The target is a bacterial N-acetyltransferase domain-containing protein.

Target sequence: MNAYTLQSIRYNDAPDALRRRFALLHQRVDPDDAFAPDGPPPVIHDPRLDAMSFYASTRSNGEVVSYAAVVRKTIAHAGKRFSIGGLSWVATDPAHRRAGLGARTVSAATQWMAASGLDIGVFTCDPPLARFYARAGDWPIAAHVTLIGSRAAGALRSDTLNKVVLMRLFTAKARAAEAELSRATIDLDLPPGQFL

Starting minibinder sequence: MFLQYSRGFREQARAFLRQAREYARRYGDRRLLRRLERALRRIIRDFRREARAVAHDERGAERVAAKHFLRIQDLFQELDRAAARAA

Backbone model:
């Protein structure tokens, strides 16, 4: 019996109750004192990034136990504009790690991203997780790339955070620019404090 | 909206603390580590208080985040200067 249902929804269209379940999963995985479980439904993703949420729920009670989102935007790099997607807020409840739910959720999100007409897939992870992403979505390490949230002072940076950059080039346009992308600082141009 | 900023803040604070502890281990500078840890704890306390006040105010959350990310960046710069002198 499959104990889990894998689903997707545009985050901007997700009902408040579902958004709350997303936040509760992340609270179980990485607790944040700023989260108020009895408060208003939290907002995880900037609406302008039009995130697509991929999640696994238990059939028994609808609890969300695995999550990955694809966020999207257009960036400028080397005088060209590229549409990008990135995996964001990836988490799987440790109590539910049987049958590779994290890999299934990431695989679904990655396949959707790759089919979306986006030029580049790019995000970061902690170094021990690089092998997981390689297996779950064929994500290679971009060893000579630094990813920054913006050029603003105080912006988050992959090098300062000691994150591995993962990047795939999906379109002929992006592949033609590989030399300019593969050894570079790539600016996400996000509001201060946001990162991938 | 503040969850996204709170996550970024926590990741940056953890990254700073790891690097400060590595510096202290390498050069034996426990006095600097204690001072930097106190400064970081003060920043974390201020962020928690201010973030609660702007929990569902997107512009407020951005201002609070920008302010405190700069304060942690100042701590990184202080650590970098100390490491340069010790080397």
């Amino acid at each position: 019996m499959n104990a889990y249902t894998l689903q997707s929804i545009r985050y901007n269209d997700a009902p408040d109750a579902l958004r709350r379940r997303f936040a509760l999963l992340h609270q179980r995985v990485d607790p944040d004192d700023a989260f108020a479980p009895d408060g208003p439904p939290p907002v995880i993703h900037d609406p302008r990034l039009d995130a697509m949420s991929f999640y696994a729920s238990t059939r028994s009670n609808g609890e969300v136990v695995s999550y990955a989102a694809v966020v999207r935007k257009t960036i400028a790099h080397a005088g060209k504009r590229f549409s990008i997607g990135g995996l964001s807020w990836v988490a799987t409840d440790p109590a539910h790690r049987r049958a590779g739910l994290g890999a299934r959720t990431v695989s679904a999100a990655t396949q959707w991203m790759a089919a979306s007409g986006l030029d580049i897939g790019v995000f970061t992870c902690d170094p021990p997780l690089a092998r997981f992403y390689a297996r779950a979505g064929d994500w290679p390490i971009a060893a000579h790339v630094t990813l920054i949230g913006s050029r603003a002072a105080g912006a988050l940076r992959s090098d300062t955070l000691n994150k591995v950059v993962l990047m795939r080039l999906f379109t002929a346009k992006a592949r033609a620019a590989e030399a300019e992308l593969s050894r570079a600082t790539i600016d996400l141009d996000l509001p201060p404090g946001q990162f991938l | 909206m503040f969850l996204q900023y709170s996550r970024g803040f926590r990741e940056q604070a953890r990254a700073f603390l790891r690097q400060a502890r590595e510096y202290a281990r390498r050069y034996g500078d426990r006095r600097l580590l204690r001072r930097l840890e106190r400064a970081l704890r003060r920043i974390i306390r201020d962020f928690r208080r201010e973030a609660r006040a702007v929990a569902h105010d997107e512009r407020g959350a951005e201002r609070v985040a920008a302010k405190h990310f700069l304060r942690i960046q100042d701590l990184f710069q202080e650590l970098d200067r100390a490491a340069a002198r010790a080397a």

All structures and effects on binding described here are computed predictions, and none has been measured in an experiment.

The first variant carries H56R, and its predicted affinity is about the same as that of the starting design. Binder position 56 lies in the loop before helix 3, where histidine and arginine both rest against target P40. Contacts at the binder's N-terminus rearrange, with the backbone hydrogen bond to target V43 passing from M1 to L3. The starting design remains the template, meaning the best design so far, on which each new variant is built and against which it is judged.

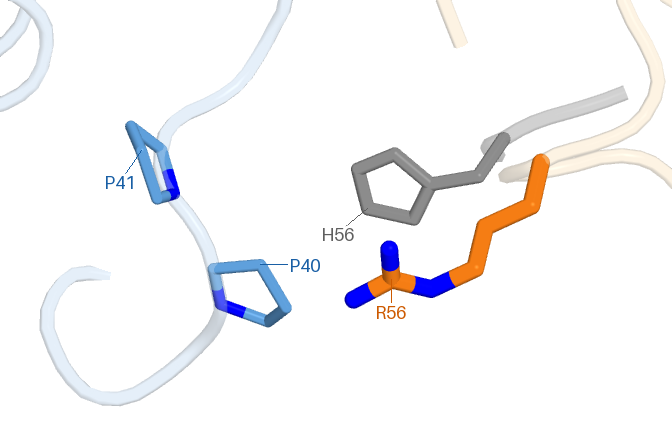
H56R beside target P40 and P41, with the old side chain in gray, the new one in orange and target residues in blue. Dashes in these pictures mark polar contacts in a single prediction; the description keeps to bonds found in a majority of the models.

The replacement R7G, in helix 1, has a large negative predicted effect. The arginine lies against target W89, whereas glycine makes no lasting contact with the target, and nearby binder F2 and L3 lose their respective contacts with target A34 and F35. Uncovering the tryptophan is a likely cost, and the flexibility of glycine may also loosen the helix. The template keeps R7.

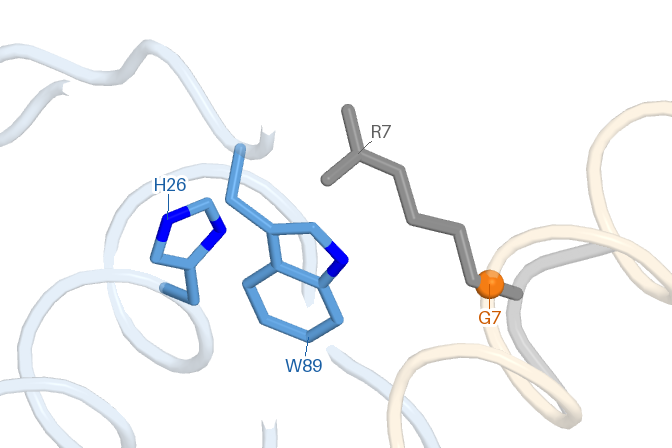
R7G, shown with target H26 and W89.

With R7F at the same position, predicted affinity decreases. Phenylalanine still meets target W89, so the contacts alone do not explain the loss. Together with the glycine result, this suggests that arginine supplies more than bulk, perhaps a positive charge suited to the aromatic ring and to the acidic target loop around D30. The replacement is not kept.

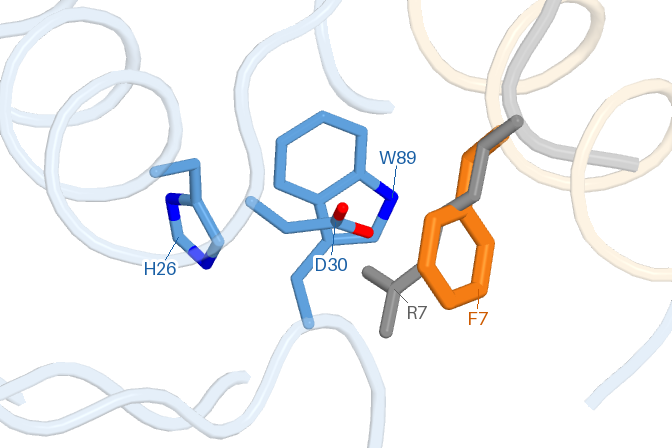
R7F among target H26, D30 and W89.

Predicted affinity increases with E58R, a charge reversal in helix 3. The glutamate forms a salt bridge with target R48 but also sits close to the like-charged target D46. Arginine gives up the bridge and is itself near the positive charge of target R48, so the local contacts offer no simple explanation. Relief of the repulsion from D46 may outweigh these costs. Elsewhere, binder M1 gains a backbone hydrogen bond with target P41, which could also contribute. This variant becomes the template.

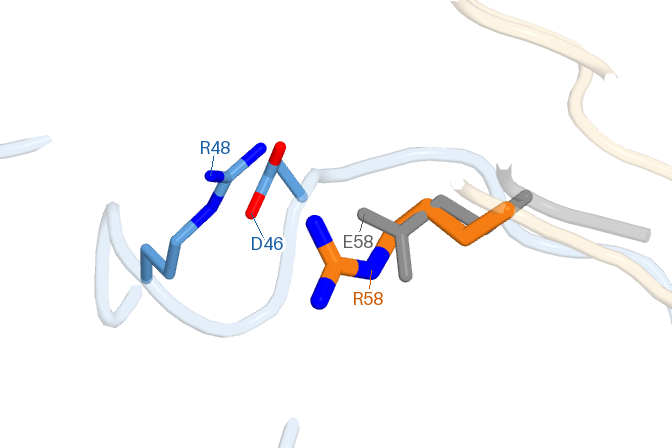
E58R with target D46 and R48.

Shortening an acidic side chain in helix 1 through E11D leaves predicted affinity essentially unchanged. The glutamate reaches target K163 to form a salt bridge, while aspartate only grazes target L161. The bridge appears to contribute little, as is common where water competes for both charges, and the template stays as it is.

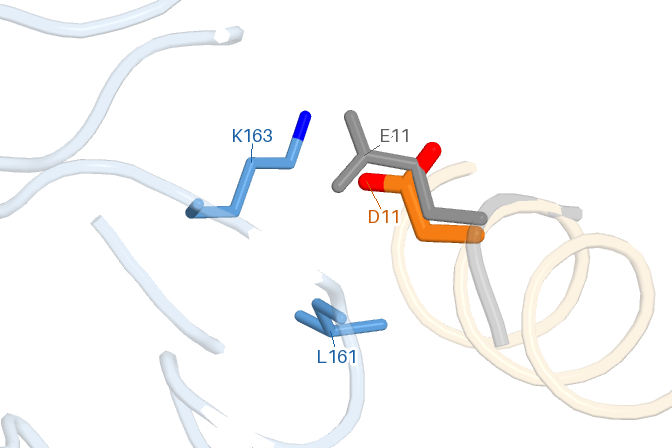
E11D near target L161 and K163.

The predicted effect of H56Y is neutral. Tyrosine lies against target P40, as histidine does. Aromatic rings often pair well with proline, but histidine, arginine and tyrosine all make this contact with similar results, which suggests that this binder loop position is permissive. H56 is retained.

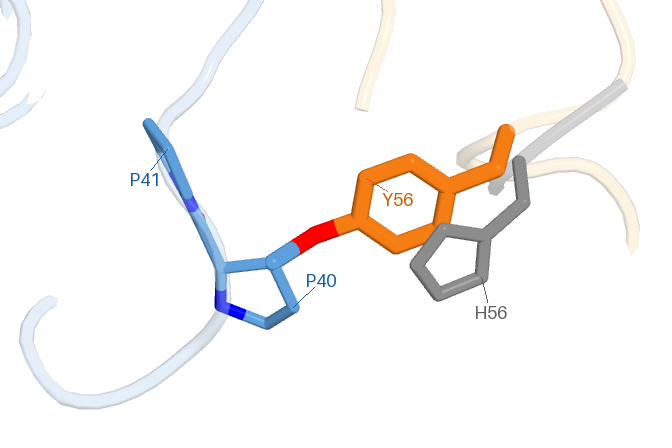
H56Y alongside target P40 and P41.

R7F is next made on the template containing R58, and predicted affinity decreases sharply. The phenyl ring touches target H26 as well as W89, but other parts of the interface shift. Binder M1 loses its backbone hydrogen bond to target P41, binder L3 leaves target P42, and binder E11 comes near the like-charged target D126. These changes may add to the cost of removing arginine, for which an aromatic ring substitutes poorly in both backgrounds. The variant is set aside.

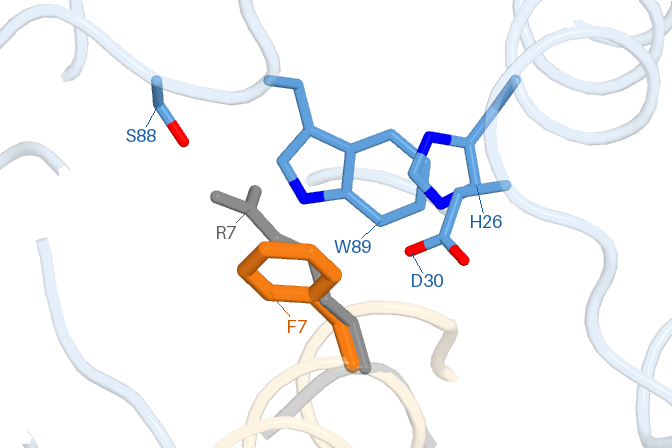
R7F with target H26, D30, S88 and W89.

For S6H, near the start of helix 1, the predicted effect is positive. Serine forms a hydrogen bond with target D32, whereas histidine makes only glancing contact with target D32 and A34, an exchange that does not itself account for the gain. The benefit may be indirect, since binder M1 now meets target F35 and binder L3 meets target A23, although binder Y5 loses contact with target P192. H6 joins R58 in the template.

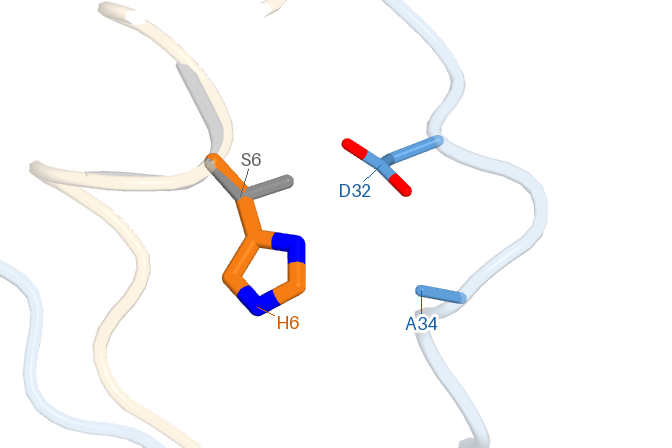
S6H next to target D32 and A34.

The following variant introduces Q73W in helix 3, and predicted affinity increases. Glutamine contacts target G154 and forms a hydrogen bond with its backbone. Tryptophan loses that bond but covers both A153 and G154. These small target residues leave the loop backbone accessible, and a broad, flat ring plausibly fits such a surface better than a flexible amide does. Binder Q12 now bonds to the G154 backbone instead, and binder A15 gains contact with target T160. W73 is carried forward.

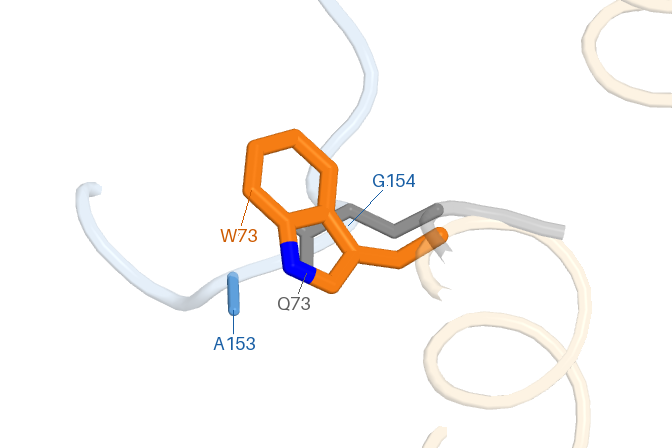
Q73W at target A153 and G154.

Exchanging that ring for another, W73Y, makes no appreciable difference to predicted affinity. Tyrosine covers target A153 and G154 as tryptophan does, consistent with a preference for an aromatic face that need not be an indole. The template retains W73.

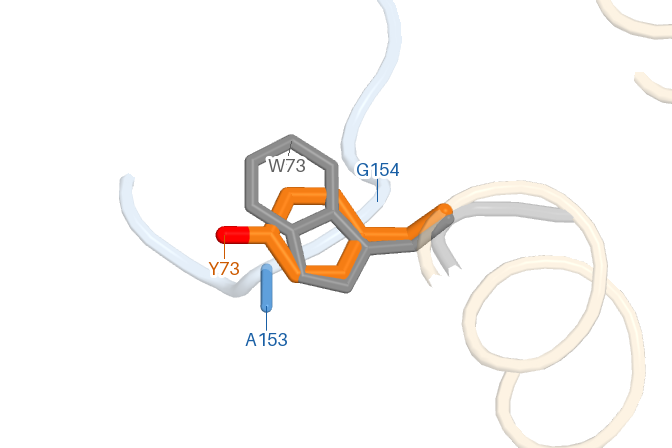
W73Y at target A153 and G154.

With R58L, predicted affinity holds steady. Leucine removes the positive charge close to target R48 and only brushes target D46, P47 and R48. Separately, the binder's own R48, in helix 2, loses its salt bridge with target D33. Because an uncharged side chain serves about as well as arginine, the earlier gain at position 58 probably owes more to removing glutamate than to adding a positive charge. R58 stays in the template.

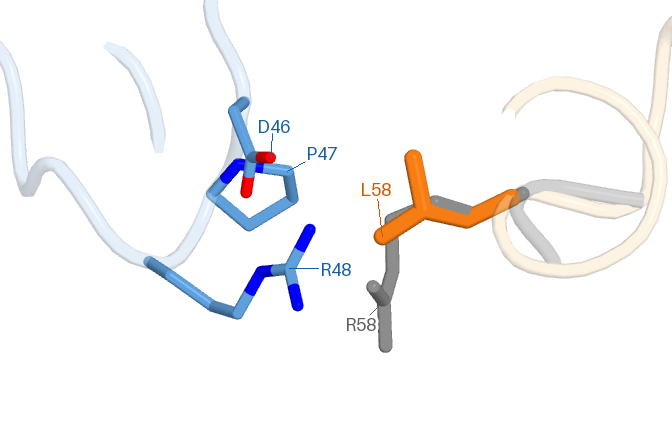
R58L beside target D46, P47 and R48.

R18N, further along helix 1, is neutral in its predicted effect. In the template, the arginine donates a hydrogen bond to the backbone of target T160, while the shorter asparagine has no persistent target contact. The salt bridges from binder R14 to target D30 and from binder R48 to target D33 also disappear, suggesting that none of these polar links is essential. The replacement is not adopted.

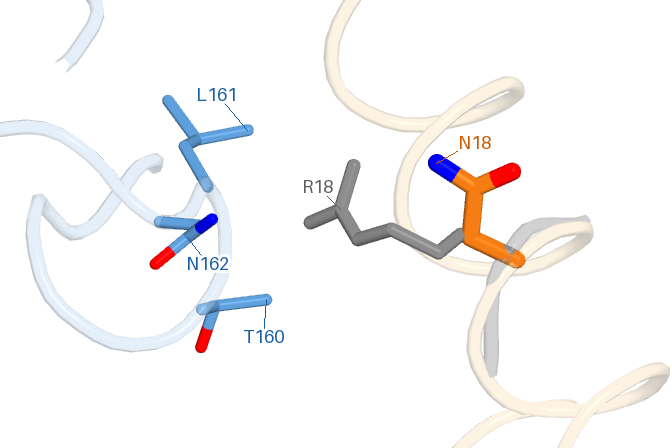
R18N with target T160, L161 and N162.

Predicted affinity likewise stays level with R18M. Methionine is closer to arginine in length, but its side chain cannot donate the hydrogen bond to target T160 and finds no stable partner on the target. Since both a polar and a nonpolar replacement are tolerated, binder position 18 seems peripheral, and the template is unchanged.

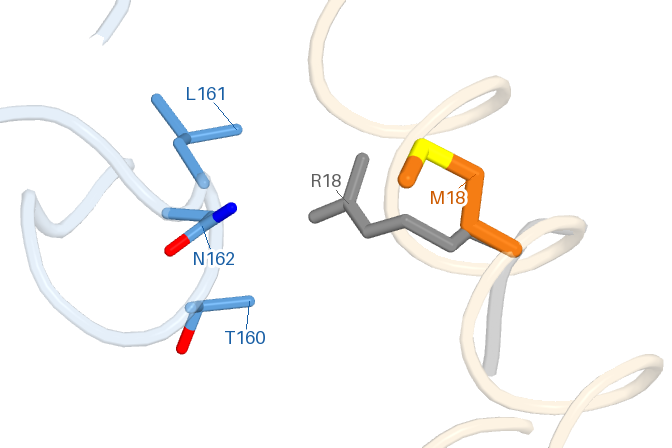
R18M with target T160, L161 and N162.

Y5G, early in helix 1, has a negative predicted effect. The tyrosine lies along target G193 and Q194 and forms a hydrogen bond with the latter, whereas glycine keeps only a faint contact with G193. Binder L3 also parts from target A23, and new contacts from binder E62 and A65 to target P192 evidently do not compensate. Loss of the ring, loss of the hydrogen bond and greater backbone flexibility may all matter, but this variant cannot separate them. Y5 is kept.

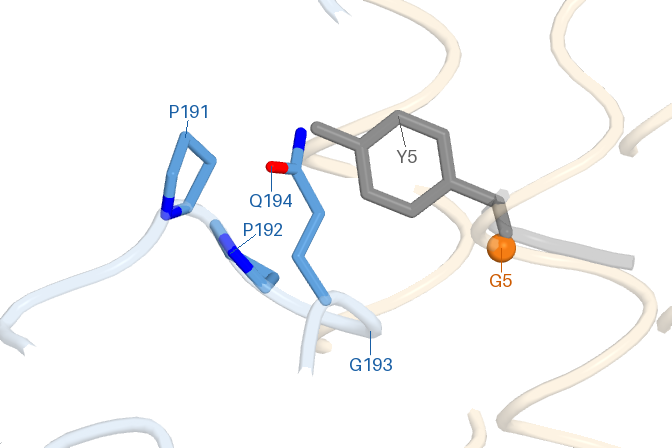
Y5G along target P191, P192, G193 and Q194.

The variant carrying E11Q is about equal to the template in predicted affinity. Glutamine preserves the length of glutamate without its charge, and the salt bridge with target K163 gives way to marginal contact with target L161 and K163. As with aspartate, the bridge appears dispensable, though removing it brings no advantage and E11 remains.

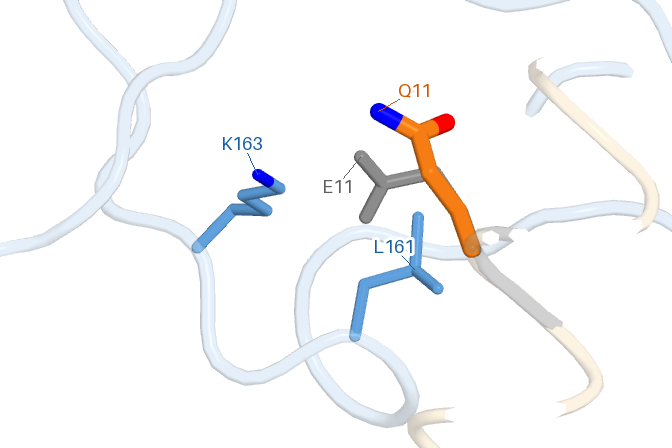
E11Q near target L161 and K163.

Little changes in predicted affinity with R14H, in helix 1. The arginine forms a salt bridge with target D30, while histidine does not engage the target consistently, and the bridge between binder R48 and target D33 is lost as well. One possible reason for the tolerance is that binder R10 also pairs with target D30 and D32, making R14 partly redundant. The template is again retained.

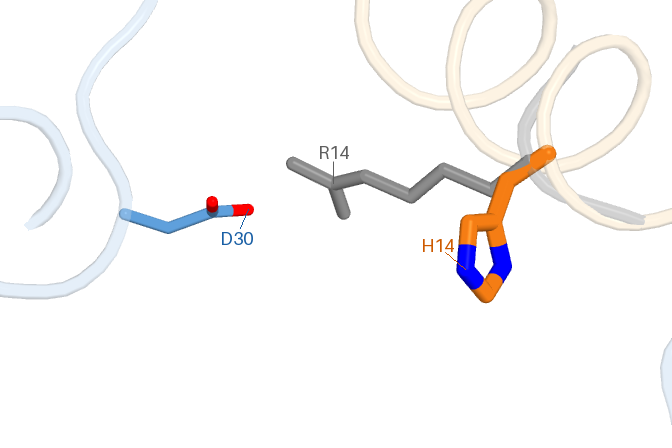
R14H and target D30.

The replacement E62D, in helix 3, has a neutral predicted effect. Glutamate forms a salt bridge with target R48, touches target P191 and lies near the like-charged target D46. Aspartate keeps the bridge while withdrawing from the other residues, so lost contact and reduced repulsion may roughly cancel. The links from binder Q12 to target G154 and from binder R48 to target D33 also lapse. E62 stays in place.

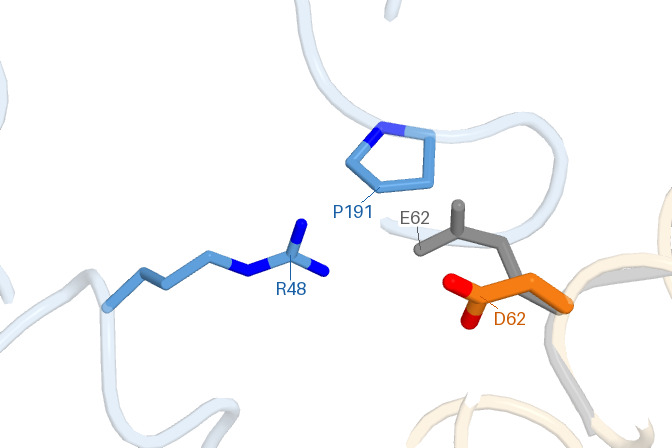
E62D with target R48 and P191.

The best design overall is the template combining E58R, S6H and Q73W. Its predicted affinity is much higher than that of the starting design, and its interface is modelled with confidence.

Final minibinder sequence: MFLQYHRGFREQARAFLRQAREYARRYGDRRLLRRLERALRRIIRDFRREARAVAHDRRGAERVAAKHFLRIWDLFQELDRAAARAA

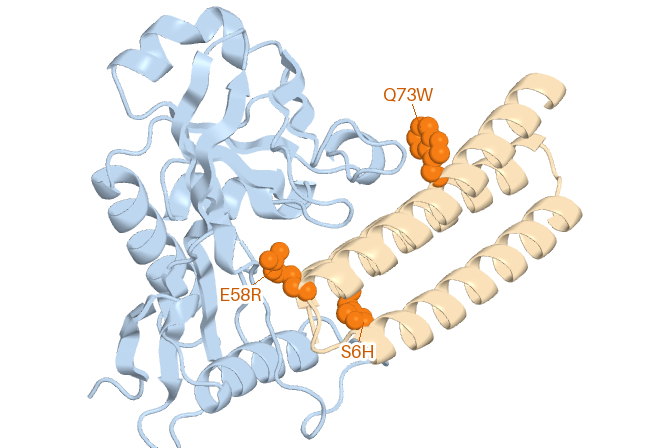
The whole final complex, with the target in pale blue, the binder in pale orange and the side chains introduced by S6H, E58R and Q73W as orange spheres.

Taken together, the predictions favor a binder anchored through its N-terminus and the start of helix 1. Binder M1 and L3 pair with the target backbone around P41 and V43, and L3 also meets a hydrophobic surface that includes target I44 and W89, although neither binder position is varied here. The clearest side-chain preferences are arginine at position 7, against target W89, and tyrosine over glycine at position 5, along target G193 and Q194. Histidine is favored over serine at position 6, possibly through its influence on neighboring contacts. On helix 3, the predictions favor tryptophan or tyrosine at position 73 to cover target A153 and G154, and a non-acidic residue such as arginine or leucine at position 58, near target D46.

Binder positions 11, 14, 18, 56 and 62 tolerate the replacements tried, so a modelled salt bridge or hydrogen bond is not by itself evidence that a residue matters. The choices to avoid, according to the predictions, are glycine at position 5 or 7, phenylalanine in place of R7 even though it preserves contact with target W89, and glutamate at position 58 despite its salt bridge with target R48.